A tyrosine on one of the target's helices sits in the middle of this site, between the first and third helices of a 66-residue minibinder. Around it lie more helical residues, a short stretch of strand and several charged loop residues. The target is the addiction module toxin RelE from Oedothorax gibbosus, though the sequence may cover just one domain.

Target: MIIVKTKSFEAKYNKFSSIKRFKEYVDYKLTLIENNEIINSKPFTGDHIPKGINIRITRIHEKYRLLYVVLEFVGKTVVSLIDRDHAYGNKKYMPYVKELIEQVNIEKENCQNSKRKRK

Starting binder: MSYKEKEKEFWKIVDEIRDEYFDNRGKPNSKKIEELLKEAFSVMDDPDVIKEGIQELKDVLKVLSQ

Structure prediction before any mutation:
Amino acid sequence: MIIVKTKSFEAKYNKFSSIKRFKEYVDYKLTLIENNEIINSKPFTGDHIPKGINIRITRIHEKYRLLYVVLEFVGKTVVSLIDRDHAYGNKKYMPYVKELIEQVNIEKENCQNSKRKRK
Amino acid sequence: MSYKEKEKEFWKIVDEIRDEYFDNRGKPNSKKIEELLKEAFSVMDDPDVIKEGIQELKDVLKVLSQ
Repeated sequence: MIIVKTKSFEAKYNKFSSIKRFKEYVDYKLTLIENNEIINSKPFTGDHIPKGINIRITRIHEKYRLLYVVLEFVGKTVVSLIDRDHAYGNKKYMPYVKELIEQVNIEKENCQNSKRKRK
Repeated sequence: MSYKEKEKEFWKIVDEIRDEYFDNRGKPNSKKIEELLKEAFSVMDDPDVIKEGIQELKDVLKVLSQ
């Protein structure tokens, strides 16, 4: 399984890397995903999530969560980091969810284009 | 303690167990882990929350015990 990181993932991962154990808490979840392991997670529900995109949320720390979407047929998982207050606050998750959906669509398009070129 | 306070304390203890695993490169002090687990189970009585915490610790072990 290939991990695809959103811009907000990269920004938060780098910004918070000095917080004790933040990097380690993120990294072991990514390792499990890369190894195709099922991790402790829940469906993330909200308005404006397209049908057919299944977003999952898992705990990183008291204040942080990991959002991710598994694209099994593509062999990729798109990941984002979000503040707990934004994940569960009304309307505050939307920028992170939009970014995540955009990256999912890019990865699906890239996969379809690669299959066409092979033919 | 309220349910919310019990849940917050439970997850704090789960995080302490994760820290023990990371601090000792996956080879934690077994007595300390046992004591933390006993404390966590004494604080929270909702079986669904306990099950989530146990699964979180199992996930850490999958990575750090190999």

The structures and every rise or fall in binding come from computation, and none has been measured. The central tyrosine is the target's Tyr28. Each step makes its substitutions in the binder and is compared with the best design so far.

## Step 1: Asp15Ala/Val60Phe

Asp15, in the binder's first helix, forms a salt bridge with the target's Arg59 and hydrogen bonds through its backbone to the target's Tyr25. Val60, in the third helix, rests against the target's Tyr28. Computed binding drops sharply.

Ala15 only grazes Tyr25, and although Phe60 still meets Tyr28, the binder's Phe22 loses touch with that ring. The missing salt bridge, crowding by the phenylalanine or both could be responsible.

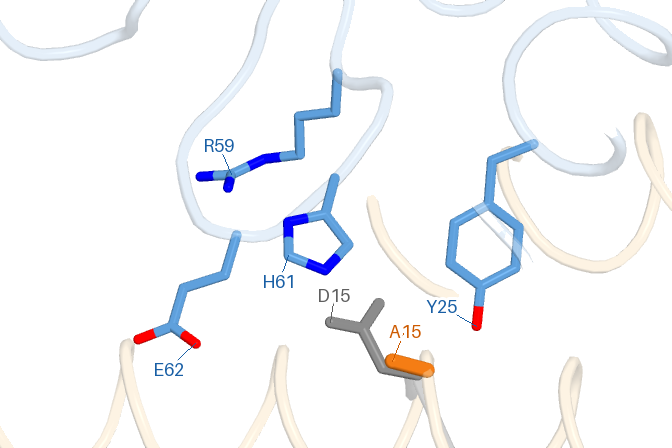
Asp15Ala beside the target's Tyr25, Arg59, His61 and Glu62, with the old side chain gray, the new one orange and target residues blue. These views use one predicted model apiece and draw its polar contacts as dashes; the discussion ignores those that don't recur across predictions.

## Step 2: Phe22Glu/Glu52Asp

Phe22 in the first helix lies across the target's Arg21, Glu24, Tyr25 and Tyr28. Glu52 in the third pairs with the target's Lys42, while its backbone hydrogen bonds to the target's Asn40. With both replaced, computed binding goes down.

The pose shifts. Asp52 keeps its predecessor's partners, but Glu22 reaches only Tyr25, and the binder's Arg18 loses its hold on both tyrosines. Losing a broad aromatic surface is the likelier cause, though neither substitution is tested alone.

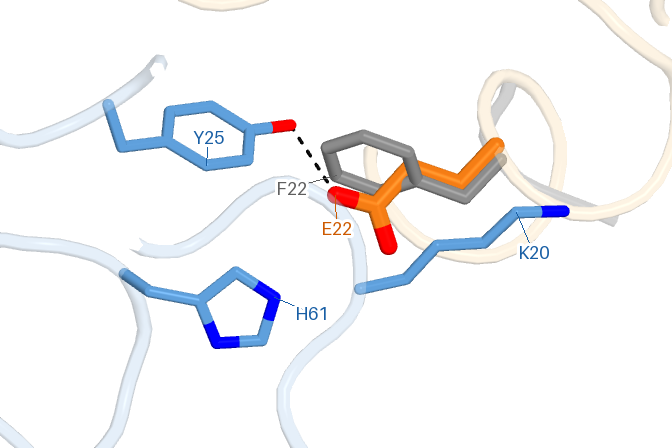
Phe22Glu near the target's Lys20, Tyr25 and His61, with the old binder overlaid on the new pose.

## Step 3: Trp11Leu/Lys51Arg

Trp11 in the first helix leans on the target's Arg59, and Lys51 in the third has no lasting target contact. Computed binding goes up, making this the best design so far.

Leu11 still touches Arg59, while Arg51 stays off the target. Elsewhere, the binder's Asp23 gains a salt bridge to the target's Lys20. A smaller hydrophobic side chain may let the helix settle better, but the credit belongs to the pair, and both carry forward.

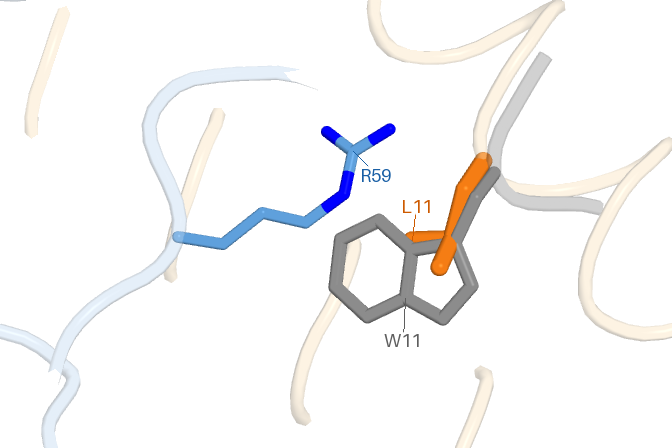
Trp11Leu beside the target's Arg59.

## Step 4: Leu11Phe/Val63Ile

Leu11 contacts the target's Arg59, and Val63, late in the third helix, sits against the target's Tyr28, Thr31 and Leu32. The result is a fall in computed binding.

Both larger residues keep the same partners, with small rearrangements around the target's Glu37 to Ile39. Extra bulk may fit less well at either position, but the contacts offer no clear explanation.

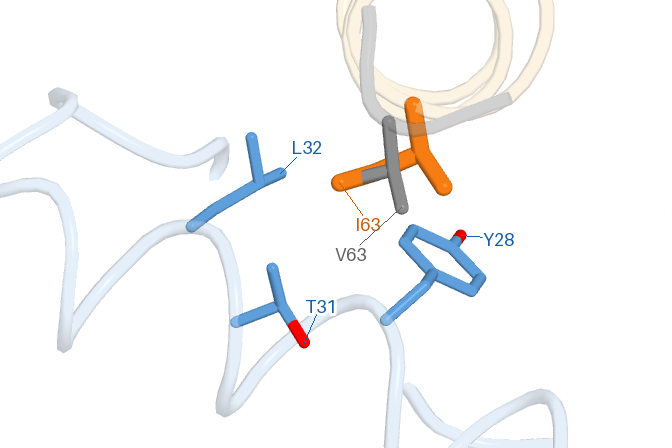
Val63Ile with the target's Tyr28, Thr31 and Leu32.

## Step 5: Glu56Lys

Glu56 in the third helix hydrogen bonds to the target's Tyr28 and Asn40 and forms a salt bridge with its Lys29. Reversing the charge sends computed binding steeply down.

The model cannot place this variant reliably. Lysine cannot accept hydrogen bonds as a carboxylate does, and it would probably repel Lys29.

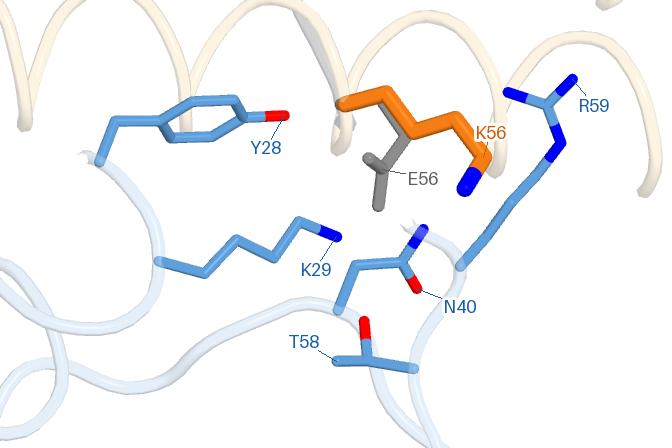
Glu56Lys overlaid on the earlier pose, near the target's Tyr28, Lys29 and Asn40.

## Step 6: Arg18Phe

Arg18 in the first helix lies against the target's Tyr25 and Tyr28 and hydrogen bonds to Tyr28 and the backbone of the target's Ile60. It also sits close to a like charge, the target's Arg59. Computed binding falls a long way.

No dependable binding mode emerges. Phenylalanine removes the charge repulsion but has no side-chain hydrogen bond donors, which suggests that those bonds outweigh the repulsion.

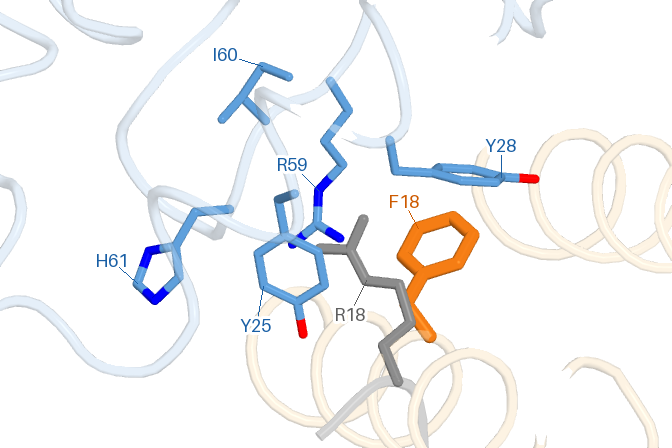
Arg18Phe among the target's Tyr25, Tyr28, Arg59 and Ile60.

## Step 7: Asp19Lys

Asp19, next along the first helix, hydrogen bonds to the target's Tyr25. Lysine here brings a large drop in computed binding.

The binder's position becomes uncertain. The substitution removes an acceptor for the tyrosine hydroxyl and probably brings positive charge toward the target's Lys20 and Arg21.

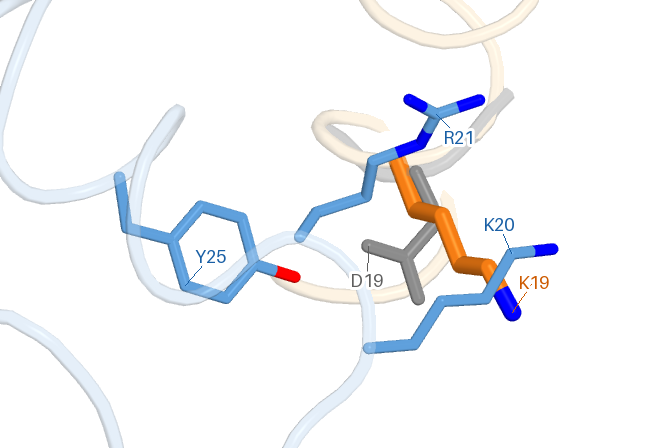
Asp19Lys overlaid on the earlier pose, near the target's Lys20, Arg21 and Tyr25.

## Step 8: Arg18Asn/Phe22Leu

Arg18 and Phe22 both touch the target's Tyr25 and Tyr28, and Arg18 also reaches the backbone of its Ile60. Computed binding goes down heavily.

There is no trustworthy structure to inspect. Asparagine is probably too short to span arginine's partners, and leucine offers less flat surface than phenylalanine, but their effects cannot be separated.

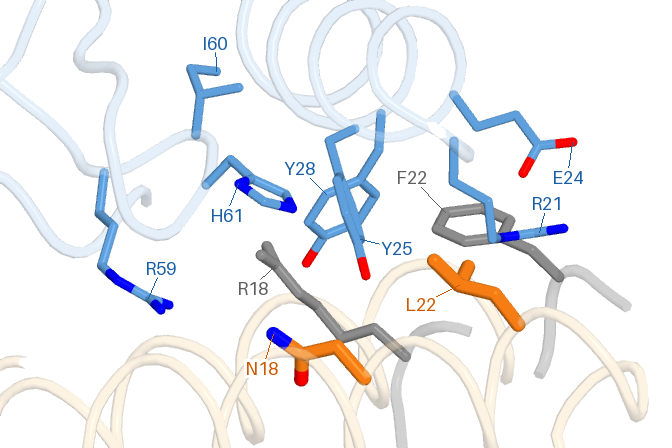
Arg18Asn/Phe22Leu with the target's Arg21, Glu24, Tyr25, Tyr28 and Ile60.

## Step 9: Asp59Val/Val63Met

Asp59 in the binder's third helix touches the target's Leu32 and hydrogen bonds to the backbone of its Asn40. Val63 meets the target's Tyr28, Thr31 and Leu32. This pair lowers computed binding greatly.

The model finds no convincing arrangement. Valine cannot make the side-chain hydrogen bond, and methionine may be too long for its spot.

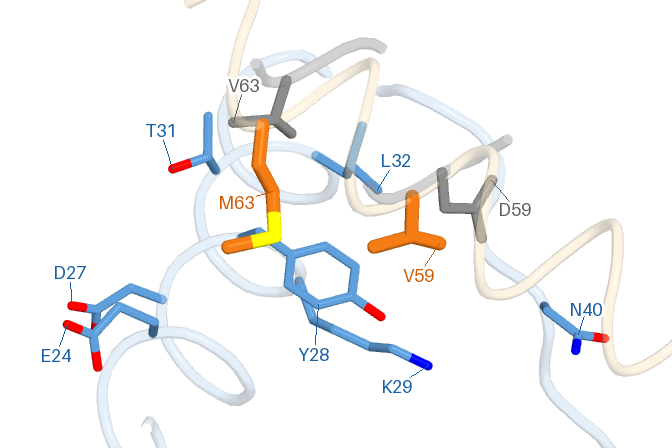
Asp59Val/Val63Met overlaid on the earlier pose, near the target's Tyr28, Thr31, Leu32 and Asn40.

## Step 10: Asp59Ile/Val63Ala

The same binder residues change again: Asp59 beside the target's Leu32 and Asn40, and Val63 against its Tyr28, Thr31 and Leu32. Computed binding plunges.

Placement is again unreliable. Both pairs put a branched hydrophobic residue in place of Asp59, a plausible shared cause, although Ala63 could also leave a gap.

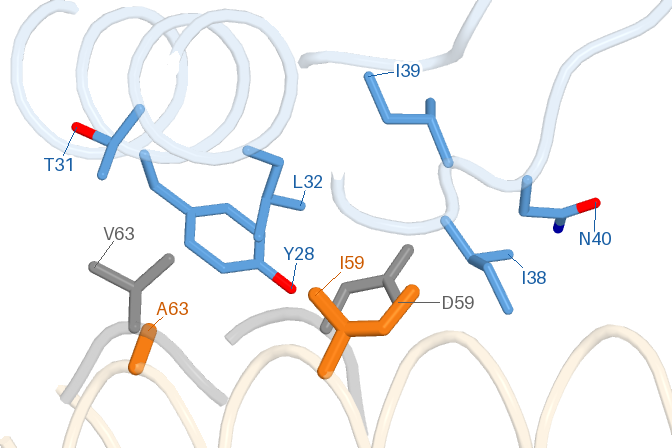
Asp59Ile/Val63Ala with the target's Tyr28, Thr31, Leu32 and Asn40.

## Step 11: Leu11Asp

Leu11 offers a nonpolar surface to the target's Arg59. With aspartate in its place, computed binding is far lower.

Asp11 does form a salt bridge with Arg59, but the binder's Arg18 no longer lies against the target's Tyr28. An exposed ion pair may be poor compensation for hydrophobic contact, and aspartate is also a weaker helix former than leucine.

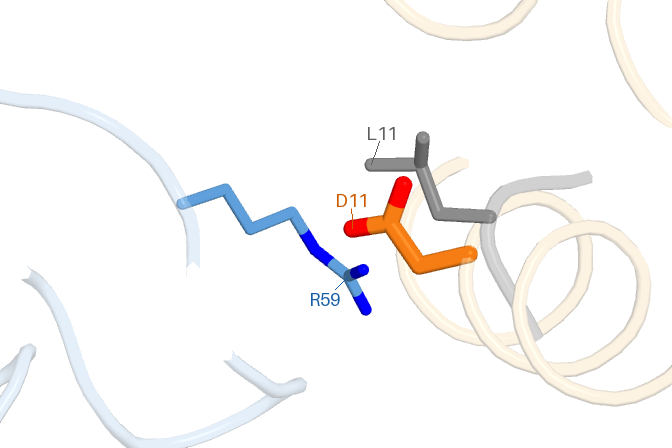
Leu11Asp beside the target's Arg59.

## Step 12: Arg18Phe/Asp59Thr

Arg18 links the target's Tyr25, Tyr28 and Ile60, while the binder's Asp59 contacts the target's Leu32 and Asn40. Down goes computed binding, by a wide margin.

The complex is not modelled with confidence. Arg18Phe does this alone, so the step says little about threonine at position 59.

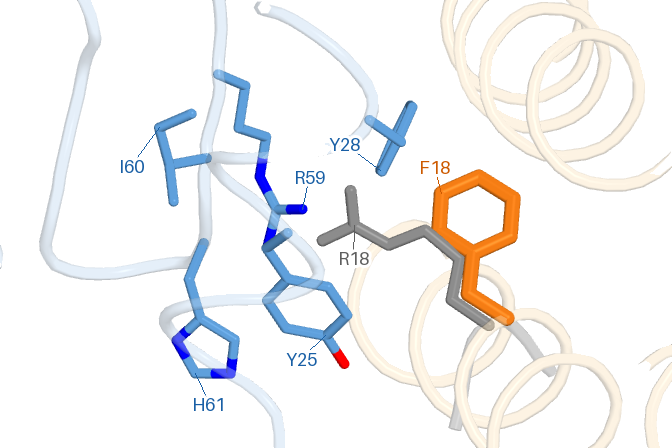
Arg18Phe overlaid on the earlier pose, near the target's Tyr25, Tyr28, Arg59 and Ile60.

## Step 13: Glu52Arg

In the best design so far, Glu52's only steady contact is a hydrogen bond from its backbone to the target's Asn40. Computed binding rises, and the substitution carries forward.

Arg52 keeps that bond and also nestles against Asn40, although the binder's Lys62 leaves the target's Leu32. The longer side chain's added contact may explain the gain, despite the nearby positive charge of the target's Lys42.

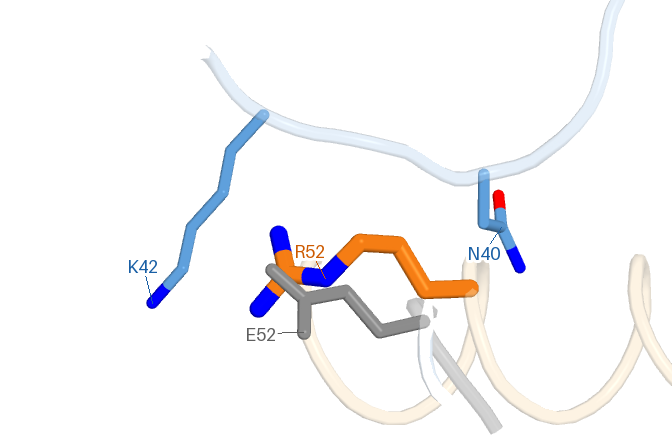
Glu52Arg with the target's Asn40 and Lys42.

## Step 14: Arg18Gln

Arg18 still contacts the target's Tyr25 and Tyr28 and donates a hydrogen bond to the backbone of its Ile60. Glutamine takes computed binding sharply down.

No reliable pose results. Glutamine can donate hydrogen bonds, but it is shorter and neutral, so polarity alone seems insufficient.

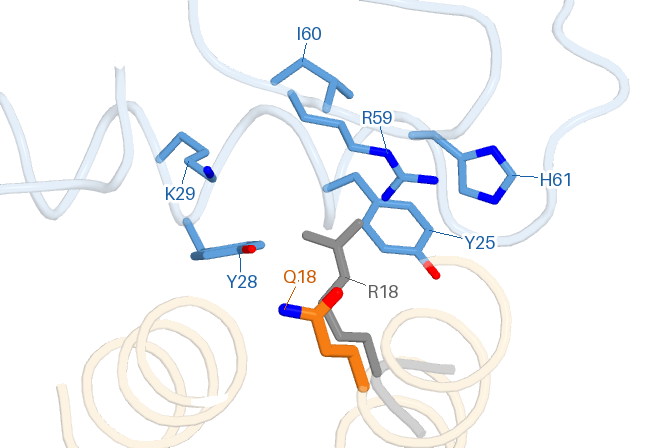
Arg18Gln overlaid on the earlier pose, near the target's Tyr25, Tyr28, Arg59 and Ile60.

## Step 15: Val60Tyr

The binder's Val60 touches only the target's Tyr28. Enlarging it produces a steep decline in computed binding.

Tyr60 reaches further, to the target's Tyr25 and Lys29 as well. However, the binder's Arg18 loses its hydrogen bond to Tyr28, and its Asp15 loses the one to Tyr25. The ring probably crowds the center of the interface, which would also fit Phe60 in step 1.

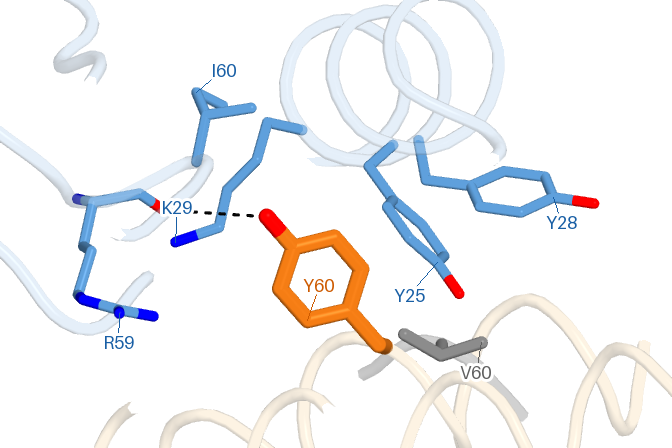
Val60Tyr among the target's Tyr25, Tyr28, Lys29, Arg59 and Ile60.

## Step 16: Gln66Ile

Gln66, the binder's last residue, just brushes the target's Thr31 and Asn35. Computed binding goes down.

Ile66 makes no persistent contact with the target. An exposed hydrophobic residue may suit this end poorly, but such faint contacts explain little.

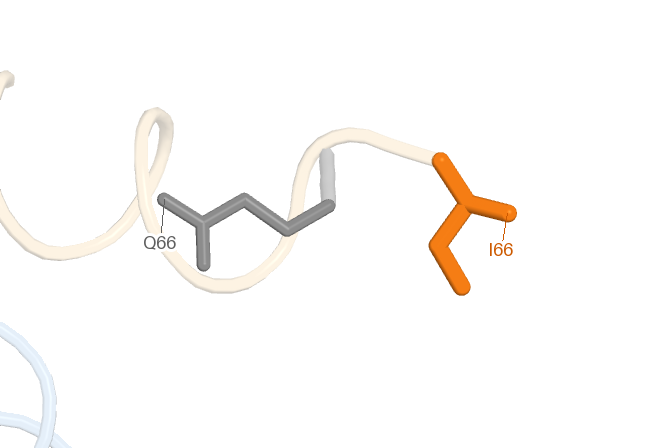
Gln66Ile with the old binder overlaid on the new pose and no target residue close enough to draw.

## Step 17: Tyr3Phe/Arg52Glu

Tyr3, early in the first helix, has no regular contact with the target. Arg52 lies against the target's Asn40 and hydrogen bonds to it through the backbone. Together the substitutions reduce computed binding.

Phe3 stays clear of the target. Glu52 keeps the backbone bond and forms a salt bridge with the target's Lys42, but gives up the close fit against Asn40. Undoing step 13 is the likely cause.

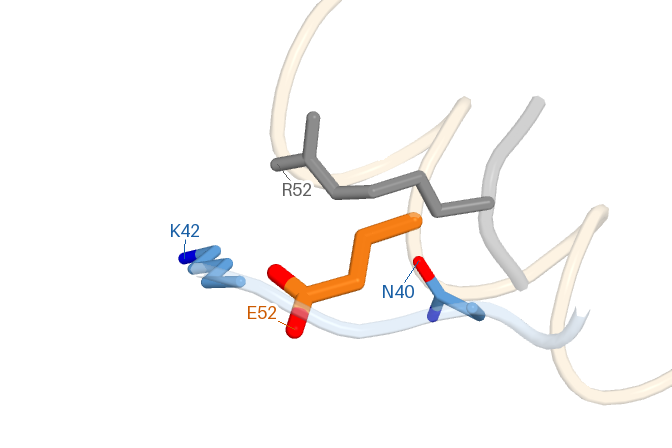
Arg52Glu with the target's Asn40 and Lys42.

## Step 18: Tyr3Phe

Tyr3, which lies off the interface, now changes by itself. Computed binding stays about level, and the design keeps its tyrosine.

Phe3 again makes no steady target contact. This points to Arg52Glu as the source of the previous drop, even with its salt bridge.

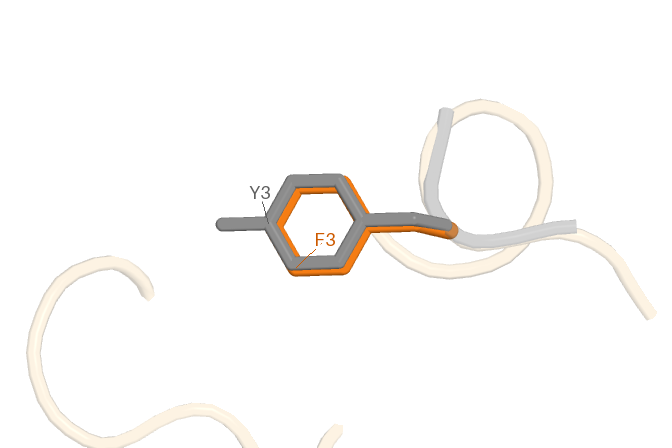
Tyr3Phe, with no target residue close enough to draw.

## Step 19: Arg18Lys

This substitution keeps the positive charge at the position that touches the target's Tyr25, Tyr28 and Ile60 backbone. Computed binding drops a great deal.

The model cannot settle on a credible complex. As phenylalanine, asparagine and glutamine also suggest, the site probably needs arginine's long, flat guanidinium group, which can lie against rings while donating hydrogen bonds in different directions.

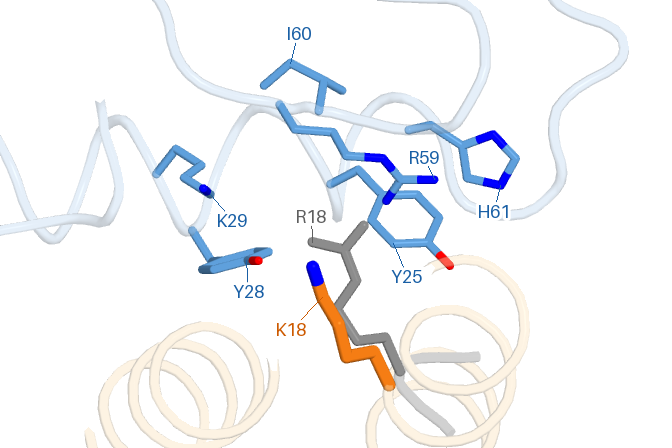
Arg18Lys overlaid on the earlier pose, near the target's Tyr25, Tyr28, Arg59 and Ile60.

## What this target wants

The best design overall comes from step 13 and carries Trp11Leu/Lys51Arg/Glu52Arg. Its interface is modelled with confidence, and its computed binding is higher than the starting binder's.

Final binder: MSYKEKEKEFLKIVDEIRDEYFDNRGKPNSKKIEELLKEAFSVMDDPDVIRRGIQELKDVLKVLSQ

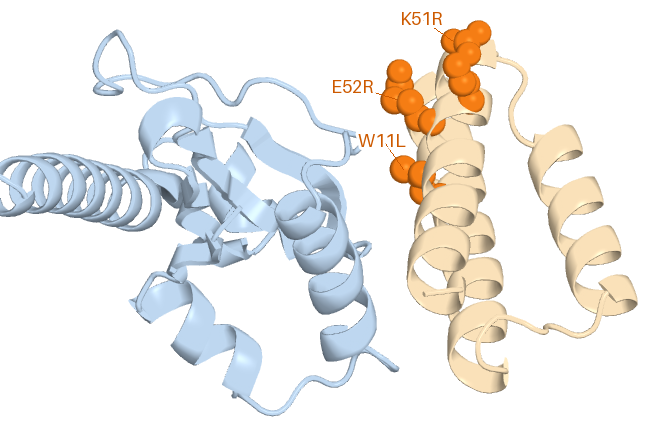
The whole final complex, with the target pale blue, the binder pale orange and the side chains that differ from the start as orange spheres.

The predictions favor a binder built around the target's Tyr25 and Tyr28. That means arginine at binder position 18, acidic hydrogen bond acceptors at 19 and 56, and a compact valine at 60. They also support keeping Asp15, Phe22, Asp59 and Val63, though these change only in pairs. Toward the edges, they favor a moderate hydrophobic residue such as leucine at binder position 11, against the target's Arg59, and arginine at 52, against the target's Asn40.

The substitutions to avoid are any of the tested replacements for Arg18, lysine at 19 or 56, an aromatic ring at 60, aspartate at 11 and isoleucine at 66. An extra salt bridge or a wider contact can come with weaker predicted binding, so check that any addition leaves the network around the two tyrosines intact.